# Reading a minibinder's interface with Cas2

The target is Cas2, a CRISPR-associated endoribonuclease from a Saprospiraceae bacterium. The site spans several of its strands and the neighbouring loops and helices, and the binder is a helical protein of 83 residues.

Target sequence: MMNYFVSYDISSDRLRNRAAKTLLRLGCRRVQKSVFFAADYTPKELARLKDELHRLLYDHSEPTDSVLCIPVPRNHLPEVVWIGENEAYHQALQKEYSWLA

Starting binder: MSEREEELEALASFLEEIVENFEKNPERGRRRVEALENIGLSSPYFRSLLDFIRAIVNGASEEEVRRKAEEVLRDFERMMFGS

Predicted complex (target, then binder):
Amino acid sequence: MMNYFVSYDISSDRLRNRAAKTLLRLGCRRVQKSVFFAADYTPKELARLKDELHRLLYDHSEPTDSVLCIPVPRNHLPEVVWIGENEAYHQALQKEYSWLA
Amino acid sequence: MSEREEELEALASFLEEIVENFEKNPERGRRRVEALENIGLSSPYFRSLLDFIRAIVNGASEEEVRRKAEEVLRDFERMMFGS
């Protein structure tokens, strides 16, 4: 399993909103306007995420649109700092340390 | 396969995808550099990753791109162990 930042750059407001909704449905946590955190994804879960975003964007995106699933080292979570408070991000990062959830 | 090897393999695959996509469409890469800079992530790994993408977008030689990829892998590995 692996952690990822899912960062997208999508020109269309409609497609951008749908991408955000898709990522939320897949269990990702929003950490910035265009950045989501996927905690403890298996290779199969990542492939499903990529496939759903690909289908969303296939014939409707601009050539400059992109989505990156950026690997994050599992033991680096405390060094990832966001400007401002982000309760959802902090909870997602510490999910592995909660054994009562 | 160990969790460490799994993470390095995932990163290697990710870097290969970046090369394939951004060589074909450098404008996409330029926009991604700008967007990643605005995220404000600070670590050697993310900085090396940005430098790697910039090299590809600017048409750097295959040797330079490979060297930058090796730096990304090294910085990621250092984060895994805190060295």

All structures and binding effects here are computed predictions rather than laboratory measurements. Each design makes one swap in the running best, initially the starting binder, and is compared with it. Only swaps predicted to improve binding are carried forward.

## 1. Phenylalanine 76 to isoleucine

In binder helix 4, Phe76 rests against the target's Pro71, Val72 and Pro73. Is isoleucine here a gain or a loss for binding?

Prediction: Seemingly a loss. Ile76 keeps target Pro73 and reaches His76, but leaves Pro71 and Val72. The broad ring probably covers this stretch better than a shorter, branched side chain.

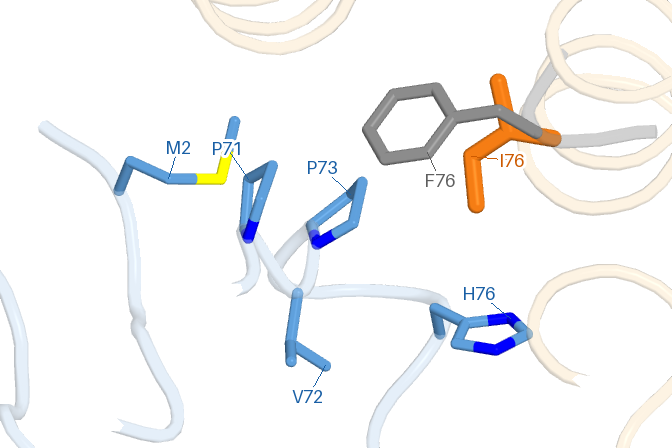
Phenylalanine 76 (gray) to isoleucine (orange), with target Pro71, Val72, Pro73 and His76 in blue. Only one of the repeated predictions is pictured each time, with dashes for its possible hydrogen bonds; the text follows the consensus of the predictions, so the two can differ.

## 2. Phenylalanine 46 to alanine

Phe46, in binder helix 3, lies against the target's Phe5. Does swapping it for alanine raise binding?

Prediction: It doesn't; it lowers it sharply, and no reliable bound arrangement emerges. Cutting back to a methyl group probably leaves a gap where nonpolar bulk is needed.

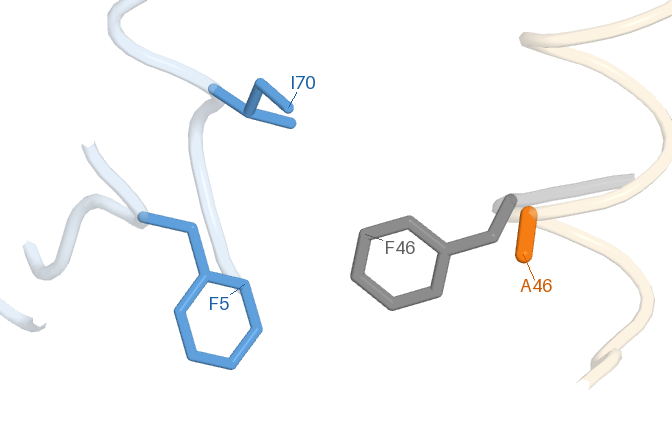
Phenylalanine 46 to alanine, laid onto the earlier pose beside target Phe5 and Ile70.

## 3. Arginine 32 to leucine

Arg32, in binder helix 2, hydrogen-bonds to the target's Ser7 and Ser66 and touches Asp9 and Leu68. Would leucine damage the interface?

Prediction: No, binding likely holds. The binder shifts, with Leu32 meeting target Ile70 and binder Phe22 meeting target Leu68. New nonpolar packing may offset the lost hydrogen bonds.

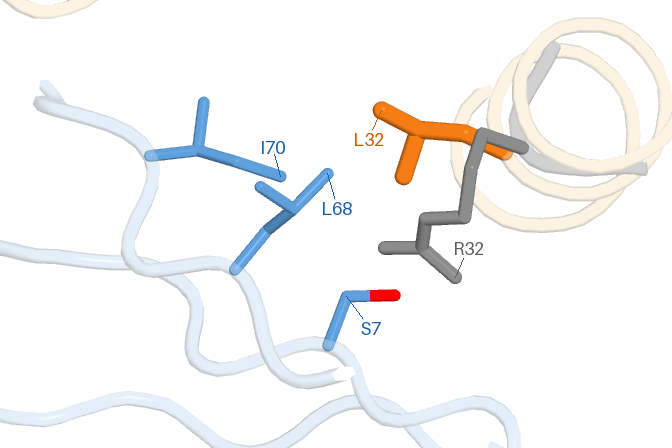
Arginine 32 to leucine, with the old binder laid onto the new pose near target Ser7, Leu68 and Ile70.

## 4. Asparagine 25 to isoleucine

Asn25, in a binder loop, hydrogen-bonds to the backbone of target Pro63. Is isoleucine affinity-enhancing, affinity-reducing or affinity-neutral?

Prediction: Strongly affinity-reducing. The binder cannot be placed with confidence. Isoleucine's side chain cannot make that hydrogen bond, and the loop may also need a backbone shape that asparagine adopts more easily.

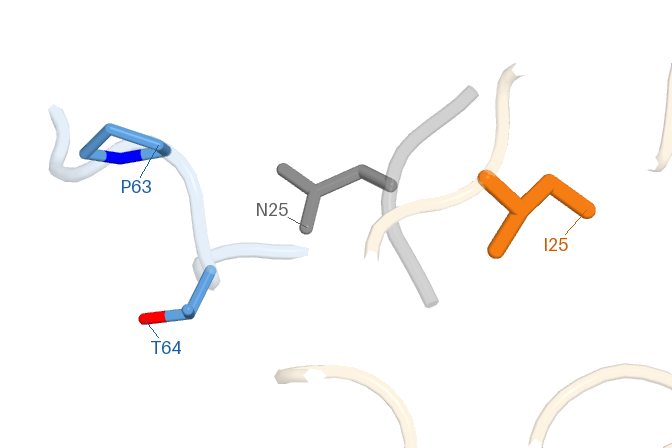
Asparagine 25 to isoleucine, laid onto the earlier pose beside target Pro63 and Thr64.

## 5. Tyrosine 45 to aspartate

Tyr45, in binder helix 3, hydrogen-bonds to the backbone of target Pro71. In your view, is aspartate a gain or a loss?

Prediction: Seemingly a large loss, with no dependable model of the complex. Aspartate probably lacks the reach of the tyrosine ring, and its carboxylate cannot donate a hydrogen bond to a backbone carbonyl.

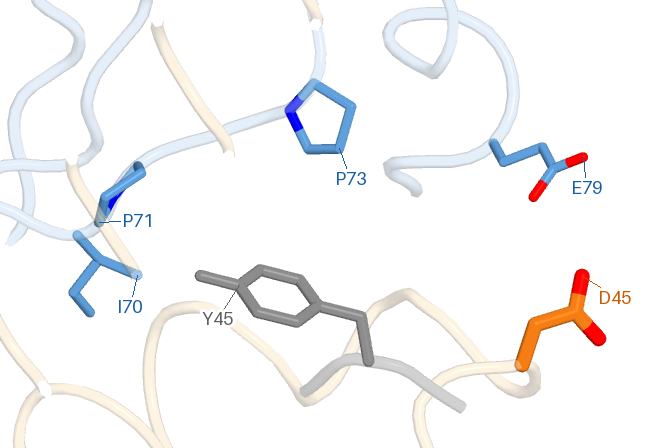
Tyrosine 45 to aspartate, laid onto the earlier pose near target Ile70, Pro71, Pro73 and Glu79.

## 6. Asparagine 25 to tryptophan

The binder's loop still has Asn25, bonded to the backbone of target Pro63. Does tryptophan raise binding?

Prediction: It doesn't; binding falls steeply, and the binder's position becomes uncertain. As with isoleucine, a bulky, largely nonpolar residue seems a poor substitute for a small polar one in this loop.

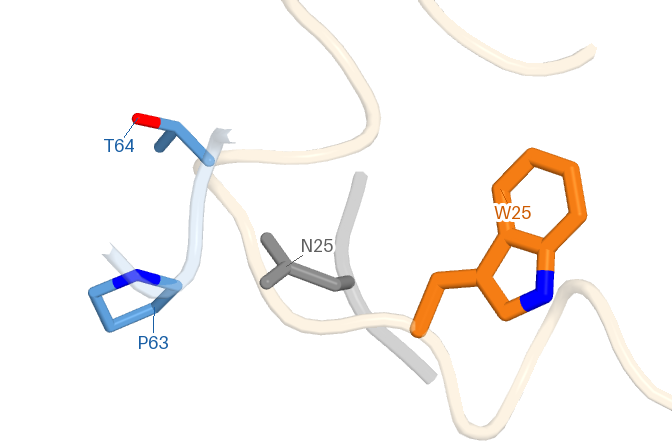
Asparagine 25 to tryptophan, overlaid on the earlier pose with target Pro63 and Thr64.

## 7. Isoleucine 39 to leucine

Ile39, in binder helix 2, contacts the target's Val35 and Trp82. Does leucine harm the interface?

Prediction: No, binding likely holds. Leu39 keeps target Val35 and trades Trp82 for the target's Gln32. Similar size and nonpolar character probably let either residue serve.

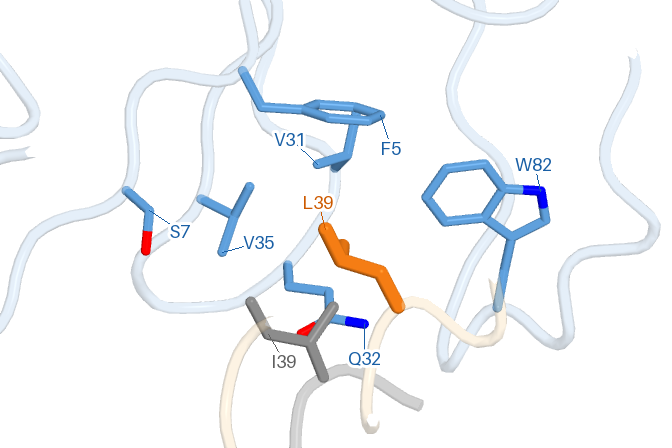
Isoleucine 39 to leucine, with target Gln32, Val35 and Trp82.

## 8. Tyrosine 45 to glutamate

Binder Tyr45 reaches from helix 3 to the backbone of target Pro71. Would you categorise glutamate as enhancing, reducing or neutral for affinity?

Prediction: Strongly affinity-reducing. No convincing complex forms. Although longer than aspartate, glutamate likewise offers neither a ring nor a hydrogen-bond donor, which may explain their shared result.

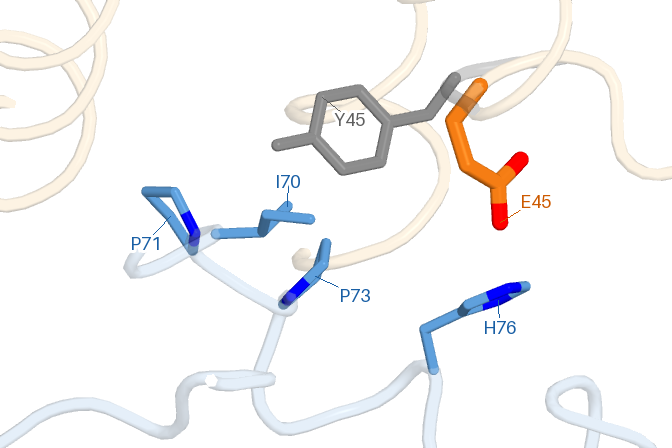
Tyrosine 45 to glutamate, laid onto the earlier pose near target Ile70, Pro71, Pro73 and His76.

## 9. Glutamate 17 to valine

Glu17, in binder helix 1, forms a salt bridge with target Lys50. Is valine a gain or a loss?

Prediction: Seemingly a heavy loss, leaving no trustworthy placement for the binder. Valine removes the charge and favors helices less. Both may matter, since design 3 loses this bridge without a net predicted cost.

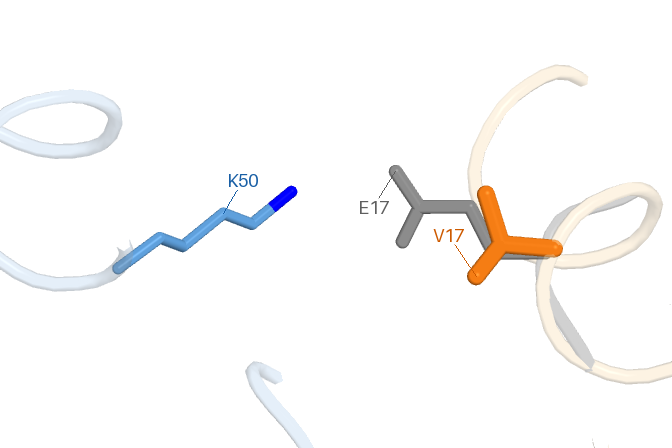
Glutamate 17 to valine, laid onto the earlier pose beside target Lys50.

## 10. Arginine 31 to methionine

Arg31, in binder helix 2, makes a salt bridge with target Asp9 and both touches and hydrogen-bonds to Thr64. Does methionine raise binding?

Prediction: It doesn't; it lowers it greatly, and the bound arrangement is unresolved. Methionine is long and flexible but uncharged, suggesting that arginine's polar tip is what counts here.

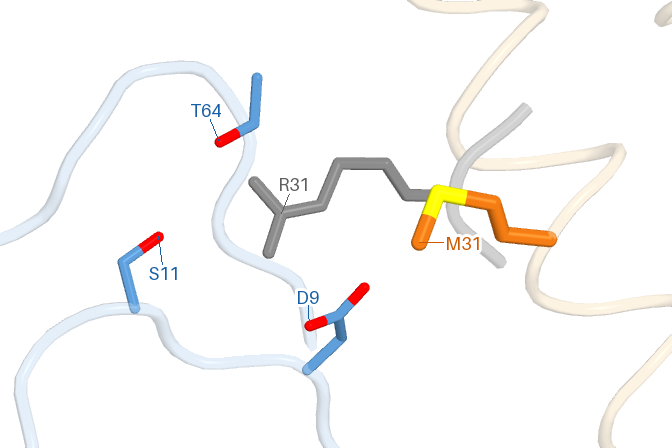
Arginine 31 to methionine, with target Asp9, Ser11 and Thr64.

## 11. Arginine 32 to phenylalanine

From helix 2, binder Arg32 bonds to target Ser7 and Ser66 while lying against Asp9 and Leu68. Would phenylalanine damage the interface?

Prediction: Yes, binding likely suffers. Phe32 touches only target Leu68. The serine hydrogen bonds disappear, apparently without the compensating repacking seen with leucine.

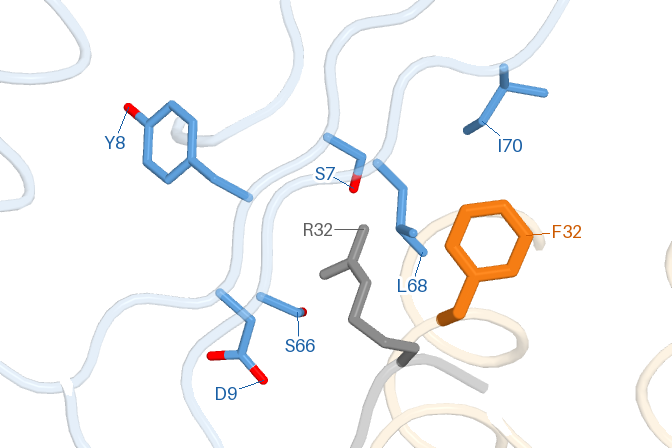
Arginine 32 to phenylalanine, with target Ser7, Asp9, Ser66 and Leu68.

## 12. Alanine 10 to proline

Ala10, in binder helix 1, only grazes the target's Tyr4 and Pro71. Is proline affinity-enhancing, affinity-reducing or affinity-neutral?

Prediction: Affinity-enhancing, so Pro10 enters the running best. It meets target Met2, and binder Tyr45 settles against target Pro71 and Pro73. Binder Met80 gains contact with target Arg74, while binder Glu3 and Glu7 lose contacts with it. Proline usually disrupts helices, but here it may adjust helix 1 in a way that improves packing elsewhere.

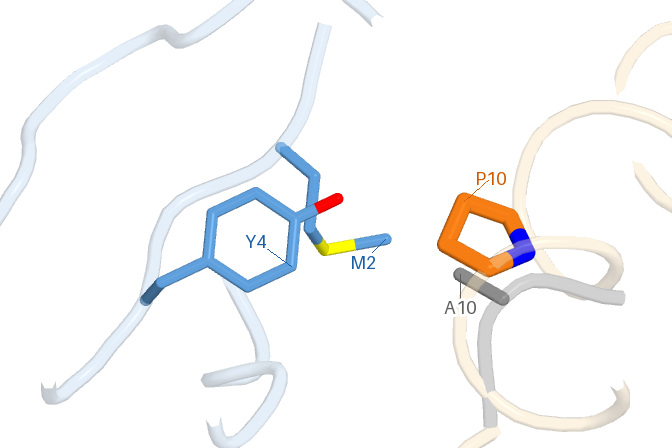
Alanine 10 to proline, with target Met2 and Tyr4.

## 13. Arginine 32 to glutamine

In the Pro10 binder, Arg32 of helix 2 still hydrogen-bonds to target Ser7 and Ser66 and contacts Asp9 and Leu68. Is glutamine a gain or a loss?

Prediction: Seemingly a gain, and it is carried forward with Pro10. Binder Gln32 preserves the bonds to both serines, including the Ser7 backbone, and still touches Leu68. Binder Phe22, Arg31 and Leu36 gain packing against target Leu68, Asp9 and Ile70, respectively. The smaller amide probably does the same polar job while letting its neighbours approach.

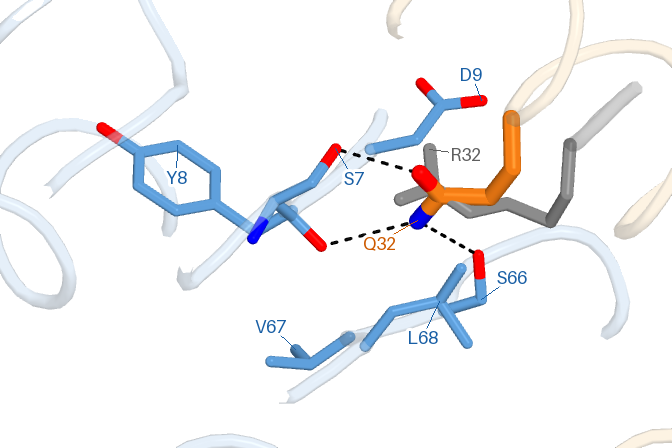
Arginine 32 to glutamine, with target Ser7, Asp9, Ser66 and Leu68.

## 14. Phenylalanine 46 to methionine

Phe46, in binder helix 3, now contacts target Phe5 and Val72. Does methionine raise binding?

Prediction: It doesn't; binding is flat, and Phe46 stays. Met46 only brushes target Phe5 and His76, while binder Ser43 gains contact with that histidine. Unlike alanine, methionine may retain enough nonpolar bulk to support this region.

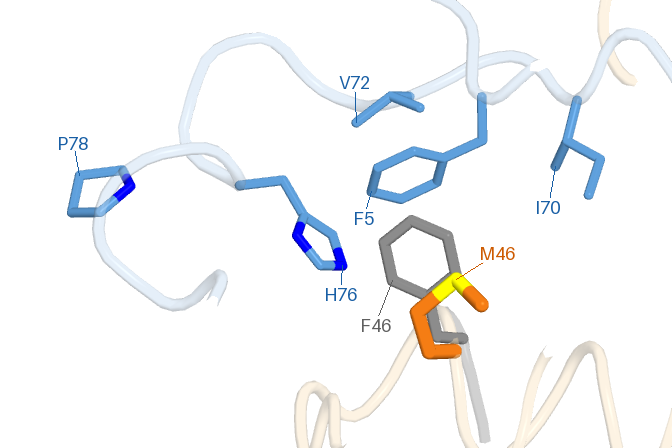
Phenylalanine 46 to methionine, with target Phe5, Val72 and His76.

## 15. Methionine 79 to threonine

Met79, in binder helix 4, leans on the target's Pro73 and His76. Does threonine harm the interface?

Prediction: No, binding likely holds, and the swap is not kept. Thr79 retains both contacts, and its backbone hydrogen-bonds to target Asn75. A long side chain appears unnecessary here.

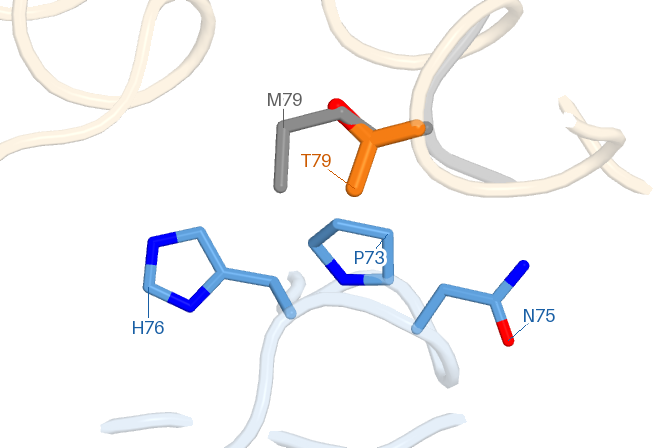
Methionine 79 to threonine, with target Pro73, Asn75 and His76.

## 16. Glutamine 32 to phenylalanine

Binder Gln32, in helix 2, bonds to target Ser7 and Ser66 and touches Leu68. How would you categorise phenylalanine's effect on affinity?

Prediction: Strongly affinity-reducing. The ring contacts target Ser7, Tyr8, Ser66 and Leu68 but makes no hydrogen bonds, and binder Glu27 and Arg31 lose packing against target Thr64. Covering polar groups without offering them partners probably costs more than the added contact returns.

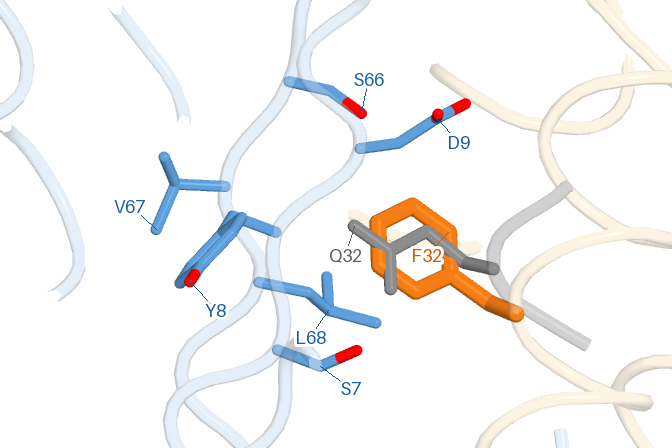
Glutamine 32 to phenylalanine, with target Ser7, Tyr8, Ser66 and Leu68.

## 17. Glutamine 32 to isoleucine

The running best retains Gln32, bridging target Ser7 and Ser66 beside Leu68. Is isoleucine a gain or a loss?

Prediction: Seemingly a loss. Ile32 keeps only the contact with target Leu68, and the salt bridge from binder Glu17 to target Lys50 disappears. Nonpolar packing again seems insufficient to repay the missing serine bonds.

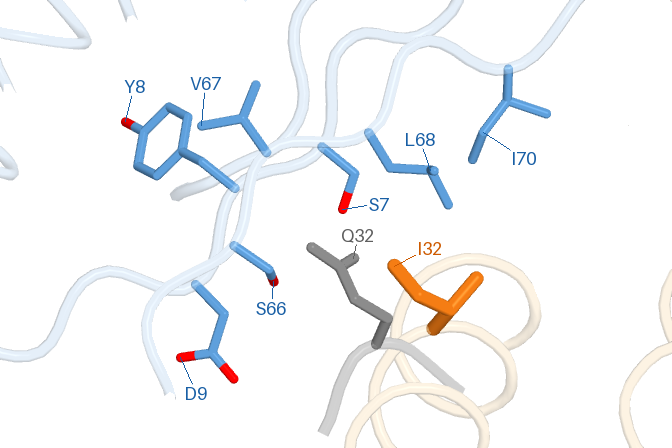
Glutamine 32 to isoleucine, with target Ser7, Ser66, Leu68 and Ile70.

## 18. Alanine 35 to isoleucine

Ala35, in binder helix 2, makes only faint contact with target Ser7. Does isoleucine raise binding?

Prediction: It does, and Ile35 joins Pro10 and Gln32 in the running best. It reaches target Asp9, while binder Ile39 gains contact with the target's Gln32. The larger side chain probably fills space that alanine leaves empty, and it does so without breaking binder Arg31's salt bridge to Asp9.

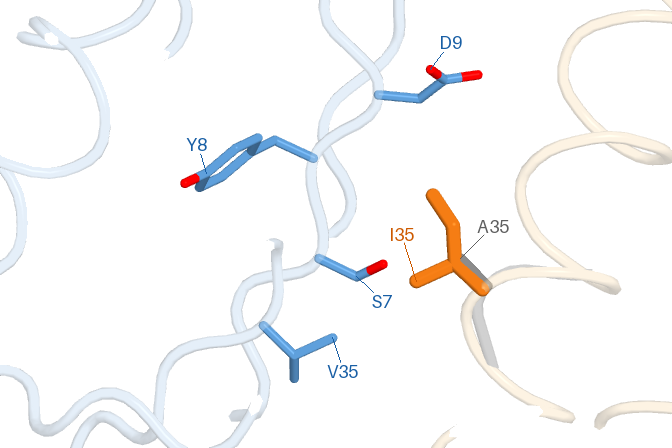
Alanine 35 to isoleucine, with target Ser7, Tyr8, Asp9 and Val35.

## 19. Tyrosine 45 to valine

Tyr45, in binder helix 3, now lies against target Pro71 and Pro73 as well as bonding to the Pro71 backbone. Would valine damage the interface?

Prediction: Yes, binding likely suffers badly, so Tyr45 stays. Val45 touches only target Pro73, and binder Glu7 loses its salt bridge to target Arg74. Since an uncharged replacement fares poorly too, tyrosine's ring and hydroxyl probably matter in themselves.

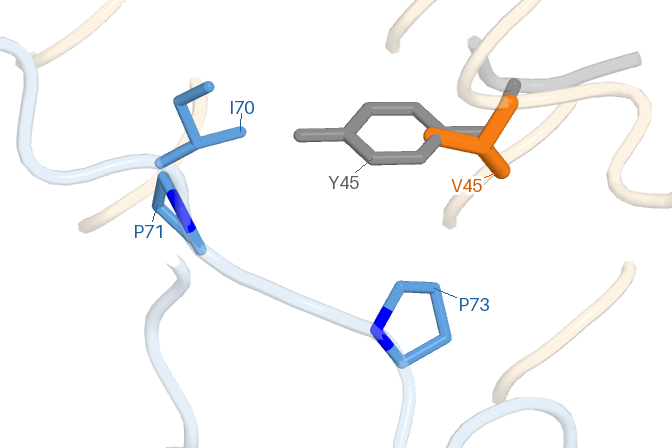
Tyrosine 45 to valine, with target Ile70, Pro71 and Pro73.

## What this target wants from a binder

The overall best is design 18, which combines alanine 10 to proline, arginine 32 to glutamine and alanine 35 to isoleucine. It is predicted to bind far better than the starting binder, with a confidently modelled interface.

Final binder: MSEREEELEPLASFLEEIVENFEKNPERGRRQVEILENIGLSSPYFRSLLDFIRAIVNGASEEEVRRKAEEVLRDFERMMFGS

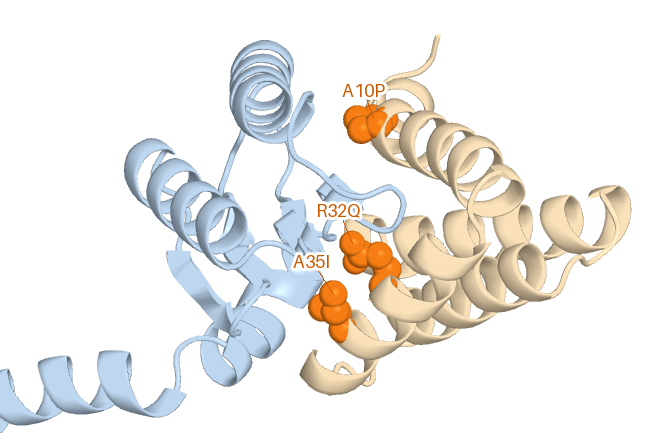
The final complex, with the target pale blue, the binder pale orange and the side chains that differ from the start as orange spheres.

Along the target's stretch from Leu68 to Pro73, the predictions favor aromatic side chains: tyrosine at binder position 45, which also bonds to the target backbone, and phenylalanine at 76. Binder Phe14 covers this stretch too, though no swap tests it. Position 46 appears to need nonpolar bulk near target Phe5, supplied by phenylalanine or methionine.

At the polar patch, they favor matched partners: binder Gln32 for target Ser7 and Ser66, and binder Arg31 for target Asp9 and Thr64. Elsewhere they favor keeping binder Glu17 opposite target Lys50, and Asn25 in the binder's loop, although its hydrogen bond is absent from the final interface. Proline at 10 and isoleucine at 35 add packing where alanine hardly reaches the target, while 39 tolerates leucine and 79 tolerates threonine.

The predictions argue against acidic or short side chains at binder position 45, alanine at 46, isoleucine at 76, bulky nonpolar residues at 25, and nonpolar replacements for the charges at 17 and 31. At 32, nonpolar side chains at best break even with arginine, so the favored choice is a compact one that preserves the hydrogen bonds.